# Mutating a helical minibinder against a bacterial nucleotidyltransferase

The binder covered a surface where strands, helices and loops of the target met, with hydrophobic patches bordered by polar and charged side chains. The target was a nucleotidyltransferase family protein from a Gammaproteobacteria bacterium, and the binder was a 94-residue, three-helix design.

Target sequence: MDFVEVSSTLLQDFSKEGVHYAVIGGFALGFWGVTRATADMDFLLLLEDAENAEGILTRYGYTADYKTENVARFQSPNSKFGSIDIIYAFRDVSRNMLKRSVTVEFGEDLFVRTLVPEDIIGLKVQAITNDNSRFNQDFADIQALLAVKSEAGNAIDWEVLGEYFELFKRGDLLQELKATYVTNQ

Starting binder sequence: NEFDERIRELARMLRLLKAEMREMRERGIKISEELVEMVEEIAKEIEELQKVNPEDRKEEEEEEIRRLLDLLDILILFLLIMFIRSQSRRRREQ

Folding the sequences together gives this model.
Amino acid sequence: MDFVEVSSTLLQDFSKEGVHYAVIGGFALGFWGVTRATADMDFLLLLEDAENAEGILTRYGYTADYKTENVARFQSPNSKFGSIDIIYAFRDVSRNMLKRSVTVEFGEDLFVRTLVPEDIIGLKVQAITNDNSRFNQDFADIQALLAVKSEAGNAIDWEVLGEYFELFKRGDLLQELKATYVTNQ
Amino acid sequence: NEFDERIRELARMLRLLKAEMREMRERGIKISEELVEMVEEIAKEIEELQKVNPEDRKEEEEEEIRRLLDLLDILILFLLIMFIRSQSRRRREQ
């Protein structure tokens, strides 16, 4: 996938046609300066926009490789566009992730929607809960995201984080993070 | 009434979660015992809420319903992410 080409064409069309989306996964970490970008691009996309988004994808040669009512994989024969995974947002948690999402500048005048760090962290708390073997990497990513916000002087939304950590009964991890990143507390 | 509608929504979300877990198992995707136990606990909590007379509901029951809906929502989101990523990996390994 050529991310510059995809961002300057497909994602621009999403924005122009009012498609509510955010990049998630490894690319989302990269936009916040954490870890290297992965090869695959994943999207959270508002379910109500699915028909419009899929119509736009068709114009770029995409066809559904796999599709359910909640998730889809699209593949293009054009190597610049490659494979795209879409997870549809249809409930409050995922819709609120999209509402909080932000536009970030990538390279020269390329603009992409992505999740705020707090919501990326929420997904990682879930991943840790499901697979403890990923704890060290995912917890390091959580710490890196908080460090980036703290170093930039941006307020950390401890209420949103508290809600995620409480859902998975990991208040212990939240208190550890607060002790590290609430230094002028 | 609104309480009963929200309980029915919890039940629908639980059925969706269980369906996604079943499909993952059929495709050989491992699901942790911790996740299975969490889903069983959620099912029990929904059963307890179903026993509450709507006339006797308290703020505690309303908050529990909201918590369970949010938990089911993010669990389903995560399972969908795991599912779609596993499809890519399996194709390459074969």
């Amino acid at each position: 996938m050529d991310f510059v080409e995809v961002s300057s064409t497909l994602l621009q069309d999403f924005s122009k046609e009012g498609v509510h989306y955010a990049v998630i996964g490894g690319f989302a970490l990269g936009f916040w300066g954490v870890t290297r970008a992965t090869a695959d691009m994943d999207f959270l996309l508002l379910l109500e926009d699915a028909e419009n988004a899929e119509g736009i994808l068709t114009r770029y040669g995409y066809t559904a490789d796999y599709k359910t009512e909640n998730v889809a994989r699209f593949q293009s024969p054009n190597s610049k566009f490659g494979s795209i995974d879409i997870i549809y947002a249809f409930r409050d948690v995922s819709r609120n992730m999209l509402k909080r999402s932000v536009t970030v500048e990538f390279g020269e005048d390329l603009f992409v929607r992505t999740l705020v760090p707090e919501d990326i962290i929420g997904l990682k708390v879930q991943a840790i809960t499901n697979d403890n073997s990923r704890f060290n990497q995912d917890f390091a990513d959580i710490q890196a995201l908080l460090a980036v916000k703290s170093e930039a002087g941006n307020a950390i939304d401890w209420e949103v984080l508290g809600e995620y950590f409480e859902l998975f009964k990991r208040g212990d991890l939240l208190q550890e993070l607060k002790a590290t990143y609430v230094t002028n507390q | 009434n609104e309480f009963d509608e929200r309980i029915r929504e919890l039940a629908r979300m639980l059925r969706l979660l269980k369906a996604e877990m079943r499909e993952m198992r059929e495709r050989g995707i491992k699901i942790s015992e911790e996740l299975v136990e969490m889903v069983e606990e959620i099912a029990k909590e929904i059963e307890e809420l179903q026993k509450v007379n709507p006339e006797d509901r308290k703020e505690e029951e309303e908050e529990e319903i909201r918590r369970l809906l949010d938990l089911l929502d993010i669990l389903i989101l995560f399972l969908l992410i795991m599912f779609i990523r596993s499809q890519s990996r399996r194709r390459r390994e074969q």

All structures and binding effects described here were computed, not measured. Each round mutated the best binder so far, called the parent, and compared the variant with it.

1. Against the target, the D73M, I81Y form was predicted to perform far worse than the parent. Both positions lay in helix 3. Binder Asp73 had hydrogen-bonded to the backbone of target Asp92 and Val93, and binder Ile81 had packed against target Ile87. Methionine cannot reproduce those bonds and tyrosine needs more room, but the variant could not be placed reliably, so the cause remained uncertain. The parent was retained.

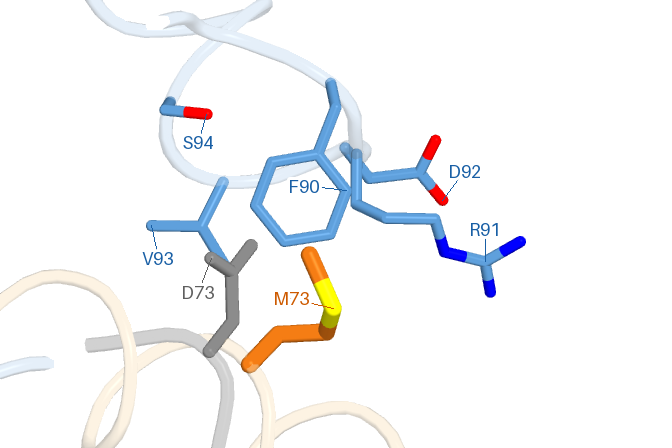
D73M near target Arg91, Asp92 and Val93, with the old side chain gray, the new one orange and target residues blue. Only one of the repeated predictions is pictured each time, with dashes for its possible hydrogen bonds; the text counts only contacts that most of the models share.

2. M38N, when placed in helix 2 of the parent, appeared favorable to predicted binding. The methionine had rested against target Phe168, whereas the asparagine hydrogen-bonded to target Asn130. A small amide probably suited this polar loop. The variant became the parent.

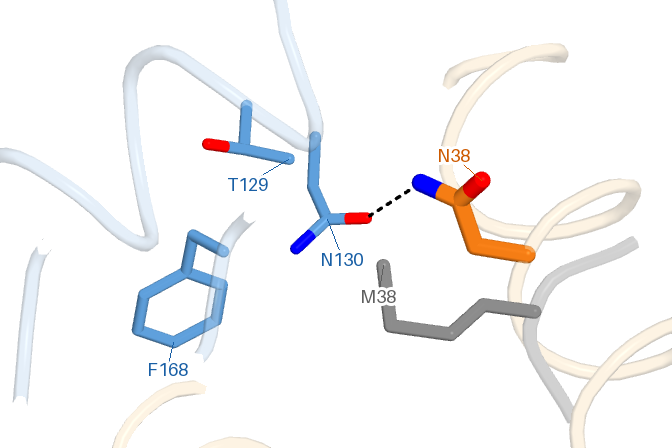
M38N with target Thr129, Asn130 and Phe168.

3. Binding was next computed for N38Q, and the result was parity with the parent. Glutamine kept the hydrogen bond to target Asn130, suggesting that the amide mattered more than side-chain length. Asn38 stayed in the binder.

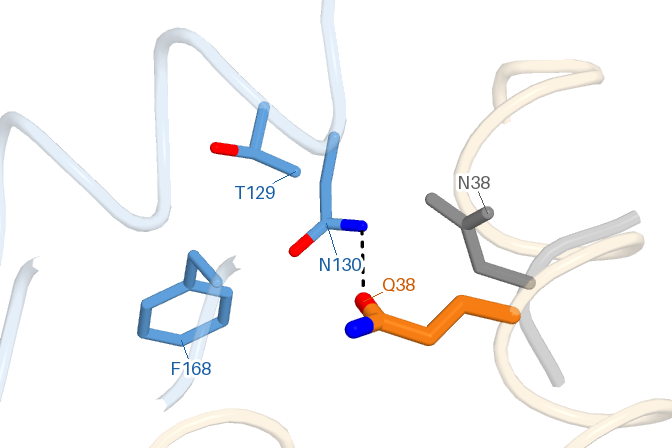
N38Q with target Thr129, Asn130 and Phe168.

4. D73F and L77M, both in helix 3, left a much weaker predicted binder and were discarded. The phenylalanine lay against target Ile87, Tyr88, Phe90, Arg91 and Ser94, but lacked the aspartate's hydrogen bonds to the backbone. The methionine kept the leucine's contacts with target Ile87 and Leu123 but lost Met97. As in round 1, removal of binder Asp73 was a plausible cause, although a second mutation accompanied it each time.

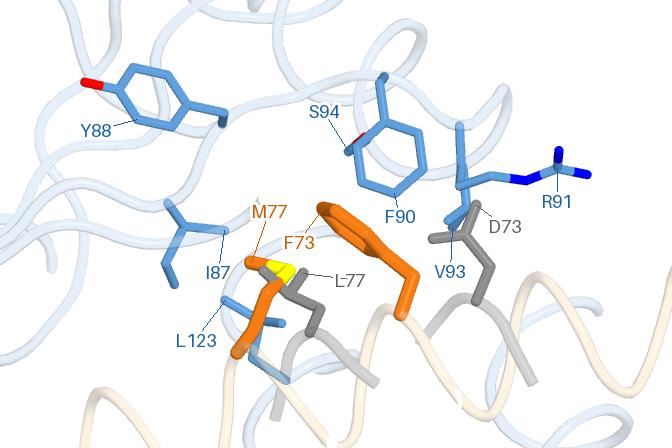
D73F and L77M with target Ile87, Tyr88, Phe90, Arg91, Val93, Ser94 and Leu123.

5. The L16E, F78Y variant was predicted to bind more avidly than the parent. In helix 1, binder Leu16 had only grazed target Asn70 and Phe90, whereas glutamate formed a salt bridge with target Arg91. In helix 3, tyrosine preserved the phenylalanine's packing against target Gln126 and Ala127 and also reached Asn130, a polar neighbor suited to a hydroxyl-bearing ring. Either mutation could have contributed, and both were carried forward.

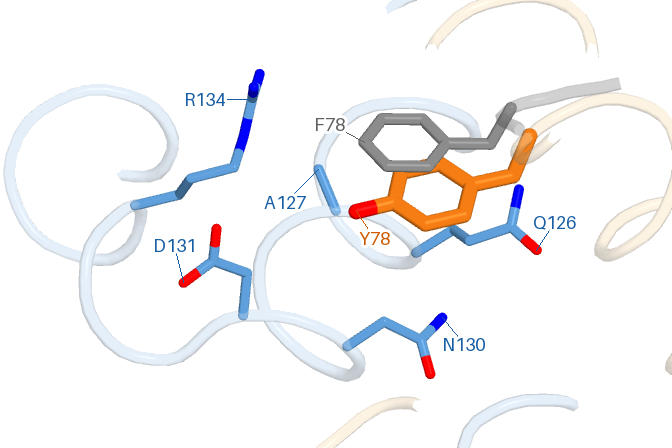
F78Y with target Gln126, Ala127, Asn130 and Asp131.

6. With S32D and L35S introduced, the computed affinity fell sharply. Binder Ser32, in the loop before helix 2, had hydrogen-bonded to the backbone of target Asn130. Aspartate lost that bond and brought a negative charge toward target Asp131. In helix 2, serine gave up most of the leucine's packing against target Asn130. Together the mutations probably loosened the hold on this loop, and neither was kept.

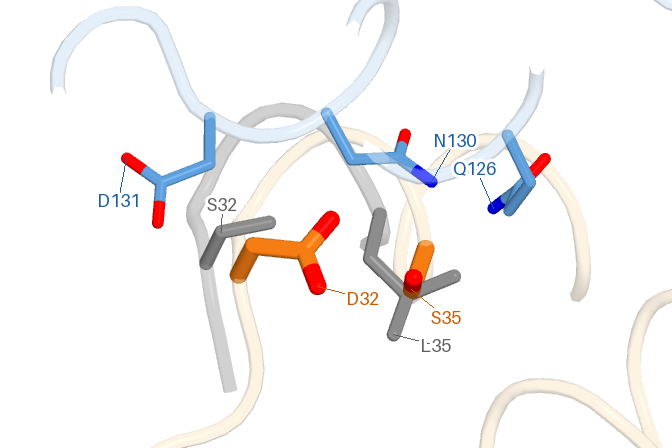
S32D and L35S with target Gln126, Asn130 and Asp131.

7. The E16D, R91Q form performed on a par with the parent in the prediction and was not adopted. The shorter acid in helix 1 lost the salt bridge to target Arg91. Near the end of helix 3, glutamine replaced the binder arginine's salt bridge to target Asp65 with a hydrogen bond and removed a positive charge beside target Arg73. The effects may have offset each other, or each may have been small.

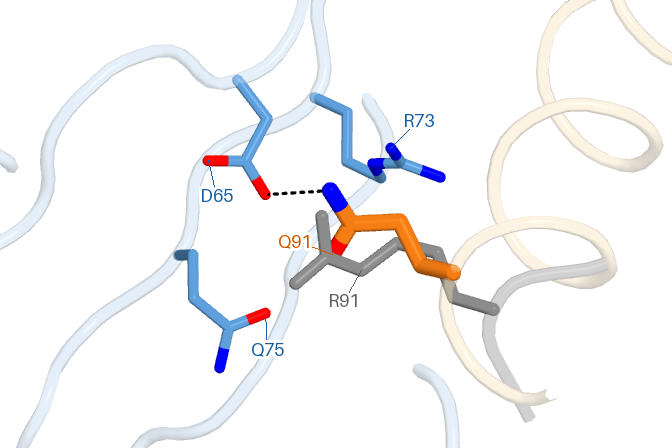
R91Q with target Asp65, Arg73 and Gln75.

8. I81M, in helix 3, seemed inconsequential for predicted binding. Methionine still packed against target Ile87 and exchanged a contact with target Ile24 for one with Leu123. This hydrophobic site apparently accepted either a branched or a flexible side chain. The parent was unchanged.

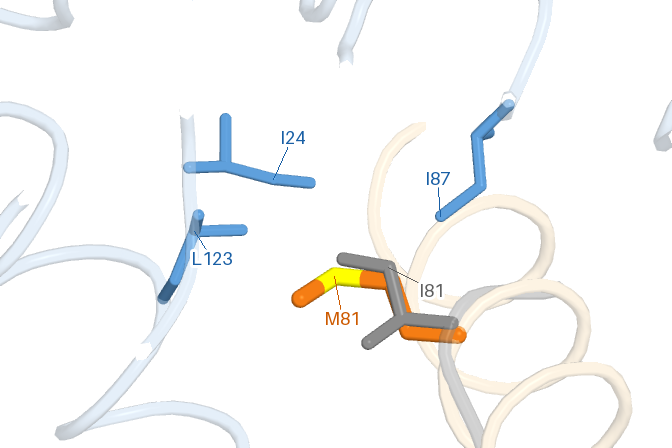
I81M with target Ile24, Ile87 and Leu123.

9. For the E34D, D70I variant, the computed result was a gain in binding over the parent. In helix 2, aspartate hydrogen-bonded to the backbone of target Asn132, a residue the glutamate had also bonded to, and remained near the like charge of target Asp131. Binder Leu35 gained a backbone-to-backbone hydrogen bond with target Asn130. In helix 3, isoleucine replaced an acid against target Leu167, presumably a better hydrophobic match. Their contributions were not separated, and both entered the parent.

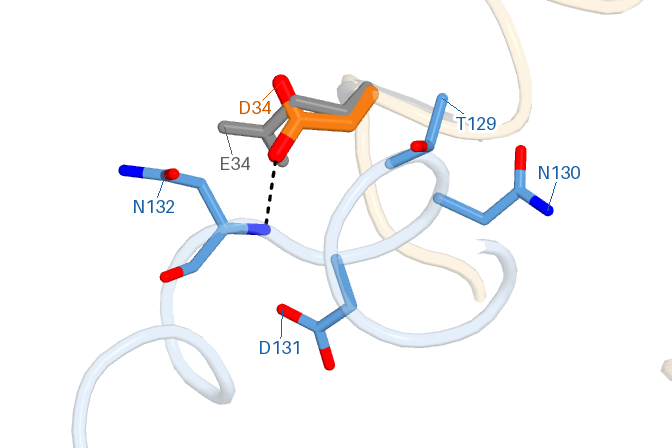
E34D with target Thr129, Asn130, Asp131 and Asn132.

10. E37Q left an equally good binder in the prediction. Neither side chain at this helix 2 position made lasting contact with the target, which probably explained why removing the charge mattered little. The mutation was set aside.

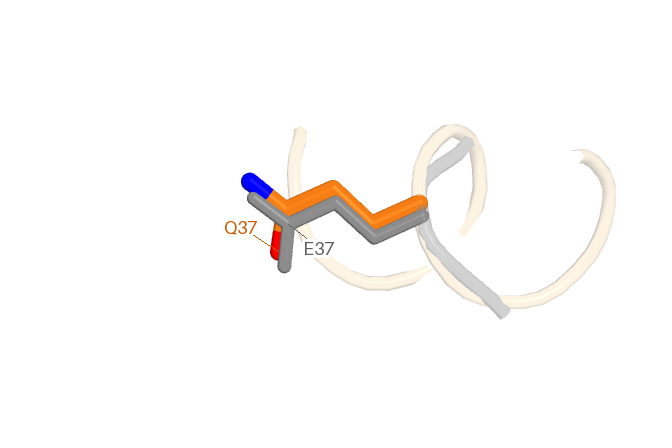
E37Q, with no target residue close enough to be drawn.

11. The E45Q, I76A variant was expected to bind about as well as the parent and was not kept. Glutamine in helix 2 gave up the salt bridge to target Lys169, while alanine in helix 3 still touched target Arg91, as isoleucine had. Neither the charge pair nor the larger side chain appeared essential.

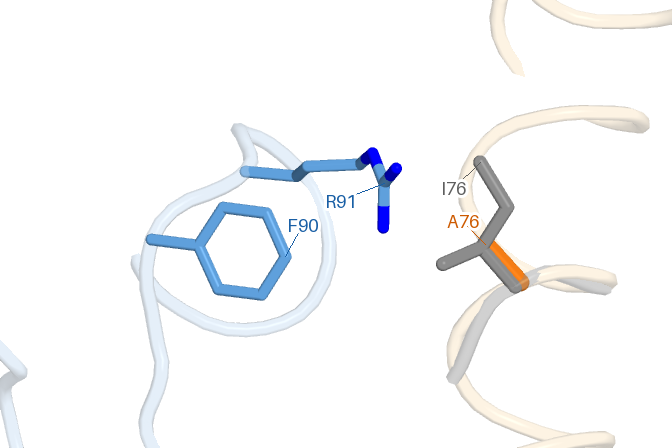
I76A with target Phe90 and Arg91.

12. With L80S and Q87M introduced into helix 3, the modelled affinity held steady. Binder Leu80 had packed against target Asn70, Val71, Ile87 and Phe90, and serine made only glancing contact there. Binder Gln87 had brushed target Tyr66, whereas Met87 made a hydrogen bond involving the backbone with target Arg73. Compensation between the two was conceivable. The parent was retained.

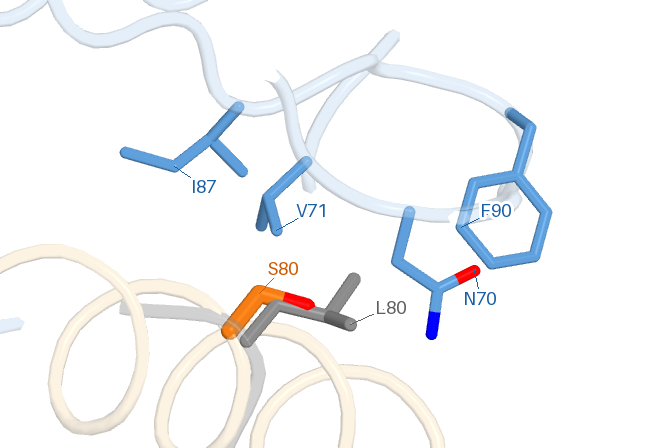
L80S with target Asn70, Val71, Ile87 and Phe90.

13. The form carrying Q87M alone was predicted to perform on a par with the parent and was not adopted. Methionine packed against target Tyr66 and again made the backbone hydrogen bond with target Arg73. Its lack of benefit suggested that L80S had cost little in round 12, a tolerance that the leucine's extensive packing did not explain.

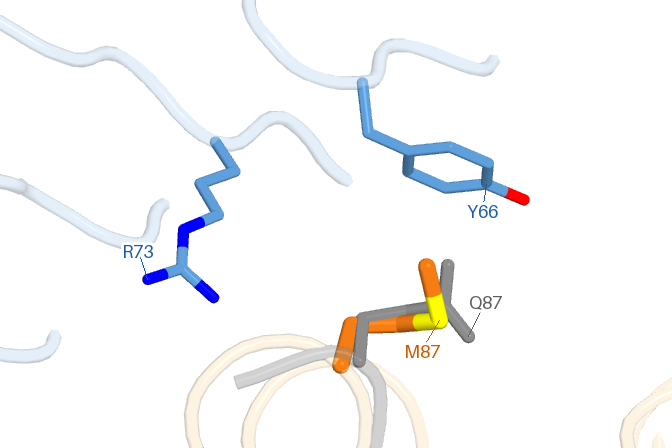
Q87M with target Tyr66 and Arg73.

14. Y78H and I84Y, placed together in helix 3, appeared highly unfavorable to predicted binding. Histidine hydrogen-bonded to target Gln126 but lost the tyrosine's packing against target Ala127 and Asn130. Binder Ile84 had sat against target Val71, Arg73, Asp85 and Ile87, whereas tyrosine found no stable contact, perhaps being too large for this strand surface. Either change could have caused the loss, and both were discarded.

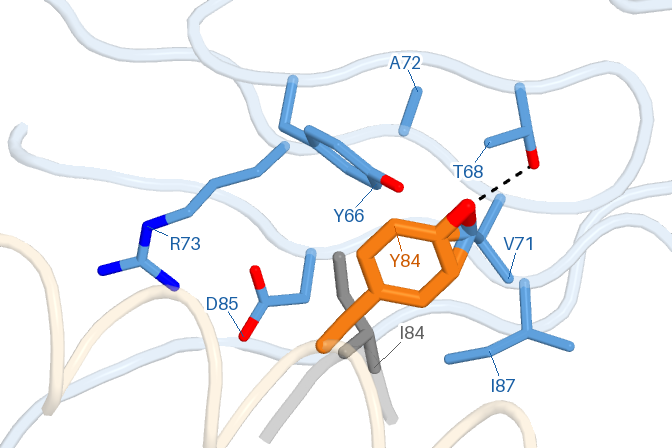
I84Y with target Tyr66, Val71, Arg73, Asp85 and Ile87.

15. Binding was computed for D34F with N38A, both in helix 2, and the result was a large loss relative to the parent. Phenylalanine leaned on target Thr129 but lacked the aspartate's bond to the backbone of target Asn132. Alanine lost the asparagine's bonds to target Thr129 and Asn130, and the backbone bond from binder Leu35 to target Asn130 also vanished. Nonpolar side chains probably left this loop without suitable partners. The parent was retained.

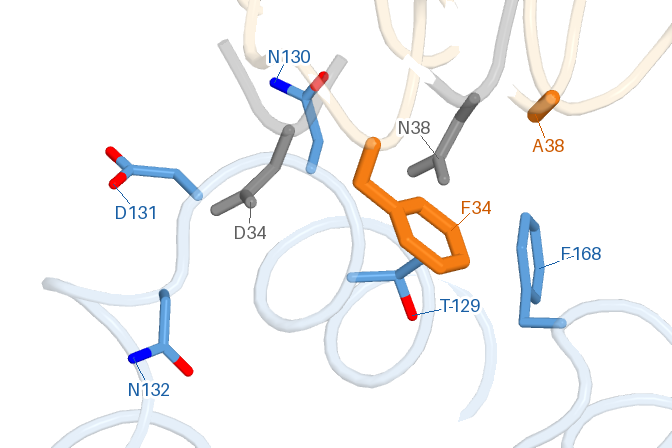
D34F and N38A with target Thr129, Asn130, Asp131, Asn132 and Phe168.

The best design was the variant from round 9, carrying L16E, E34D, M38N, D70I and F78Y. It was predicted to bind far better than the starting design, with a confidently modelled interface.

Final binder sequence: NEFDERIRELARMLRELKAEMREMRERGIKISEDLVENVEEIAKEIEELQKVNPEDRKEEEEEEIRRLLILLDILILYLLIMFIRSQSRRRREQ

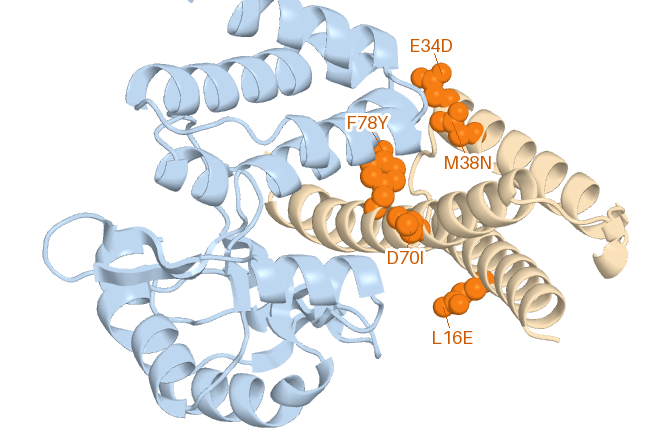
The final complex, with the target pale blue, the binder pale orange and side chains that differ from the start as orange spheres.

For this target, the predictions favored a largely hydrophobic face on helix 3. Binder Ile70, Leu71 and Ile74 covered the patch around target Leu167 and Phe168, and binder Leu77 met target Met97, although positions 71 and 74 were never varied. Position 78 suited a large aromatic ring, position 81 isoleucine or methionine, and position 84 a compact aliphatic side chain. Within this face, binder Asp73 supplied an acid for the backbone of target Asp92 and Val93.

At the target loop from Thr129 to Asn132, the predictions favored small hydrogen-bonding partners: binder Ser32, Asp34 and an amide at 38, supported by Leu35. Binder positions 16, 37, 45, 76, 80, 87 and 91 appeared more forgiving. The changes to avoid, all inferred from paired mutations, were hydrophobic replacements at 73, tyrosine at 81 or 84, histidine at 78, an acid at 32 with serine at 35, and nonpolar residues at 34 and 38.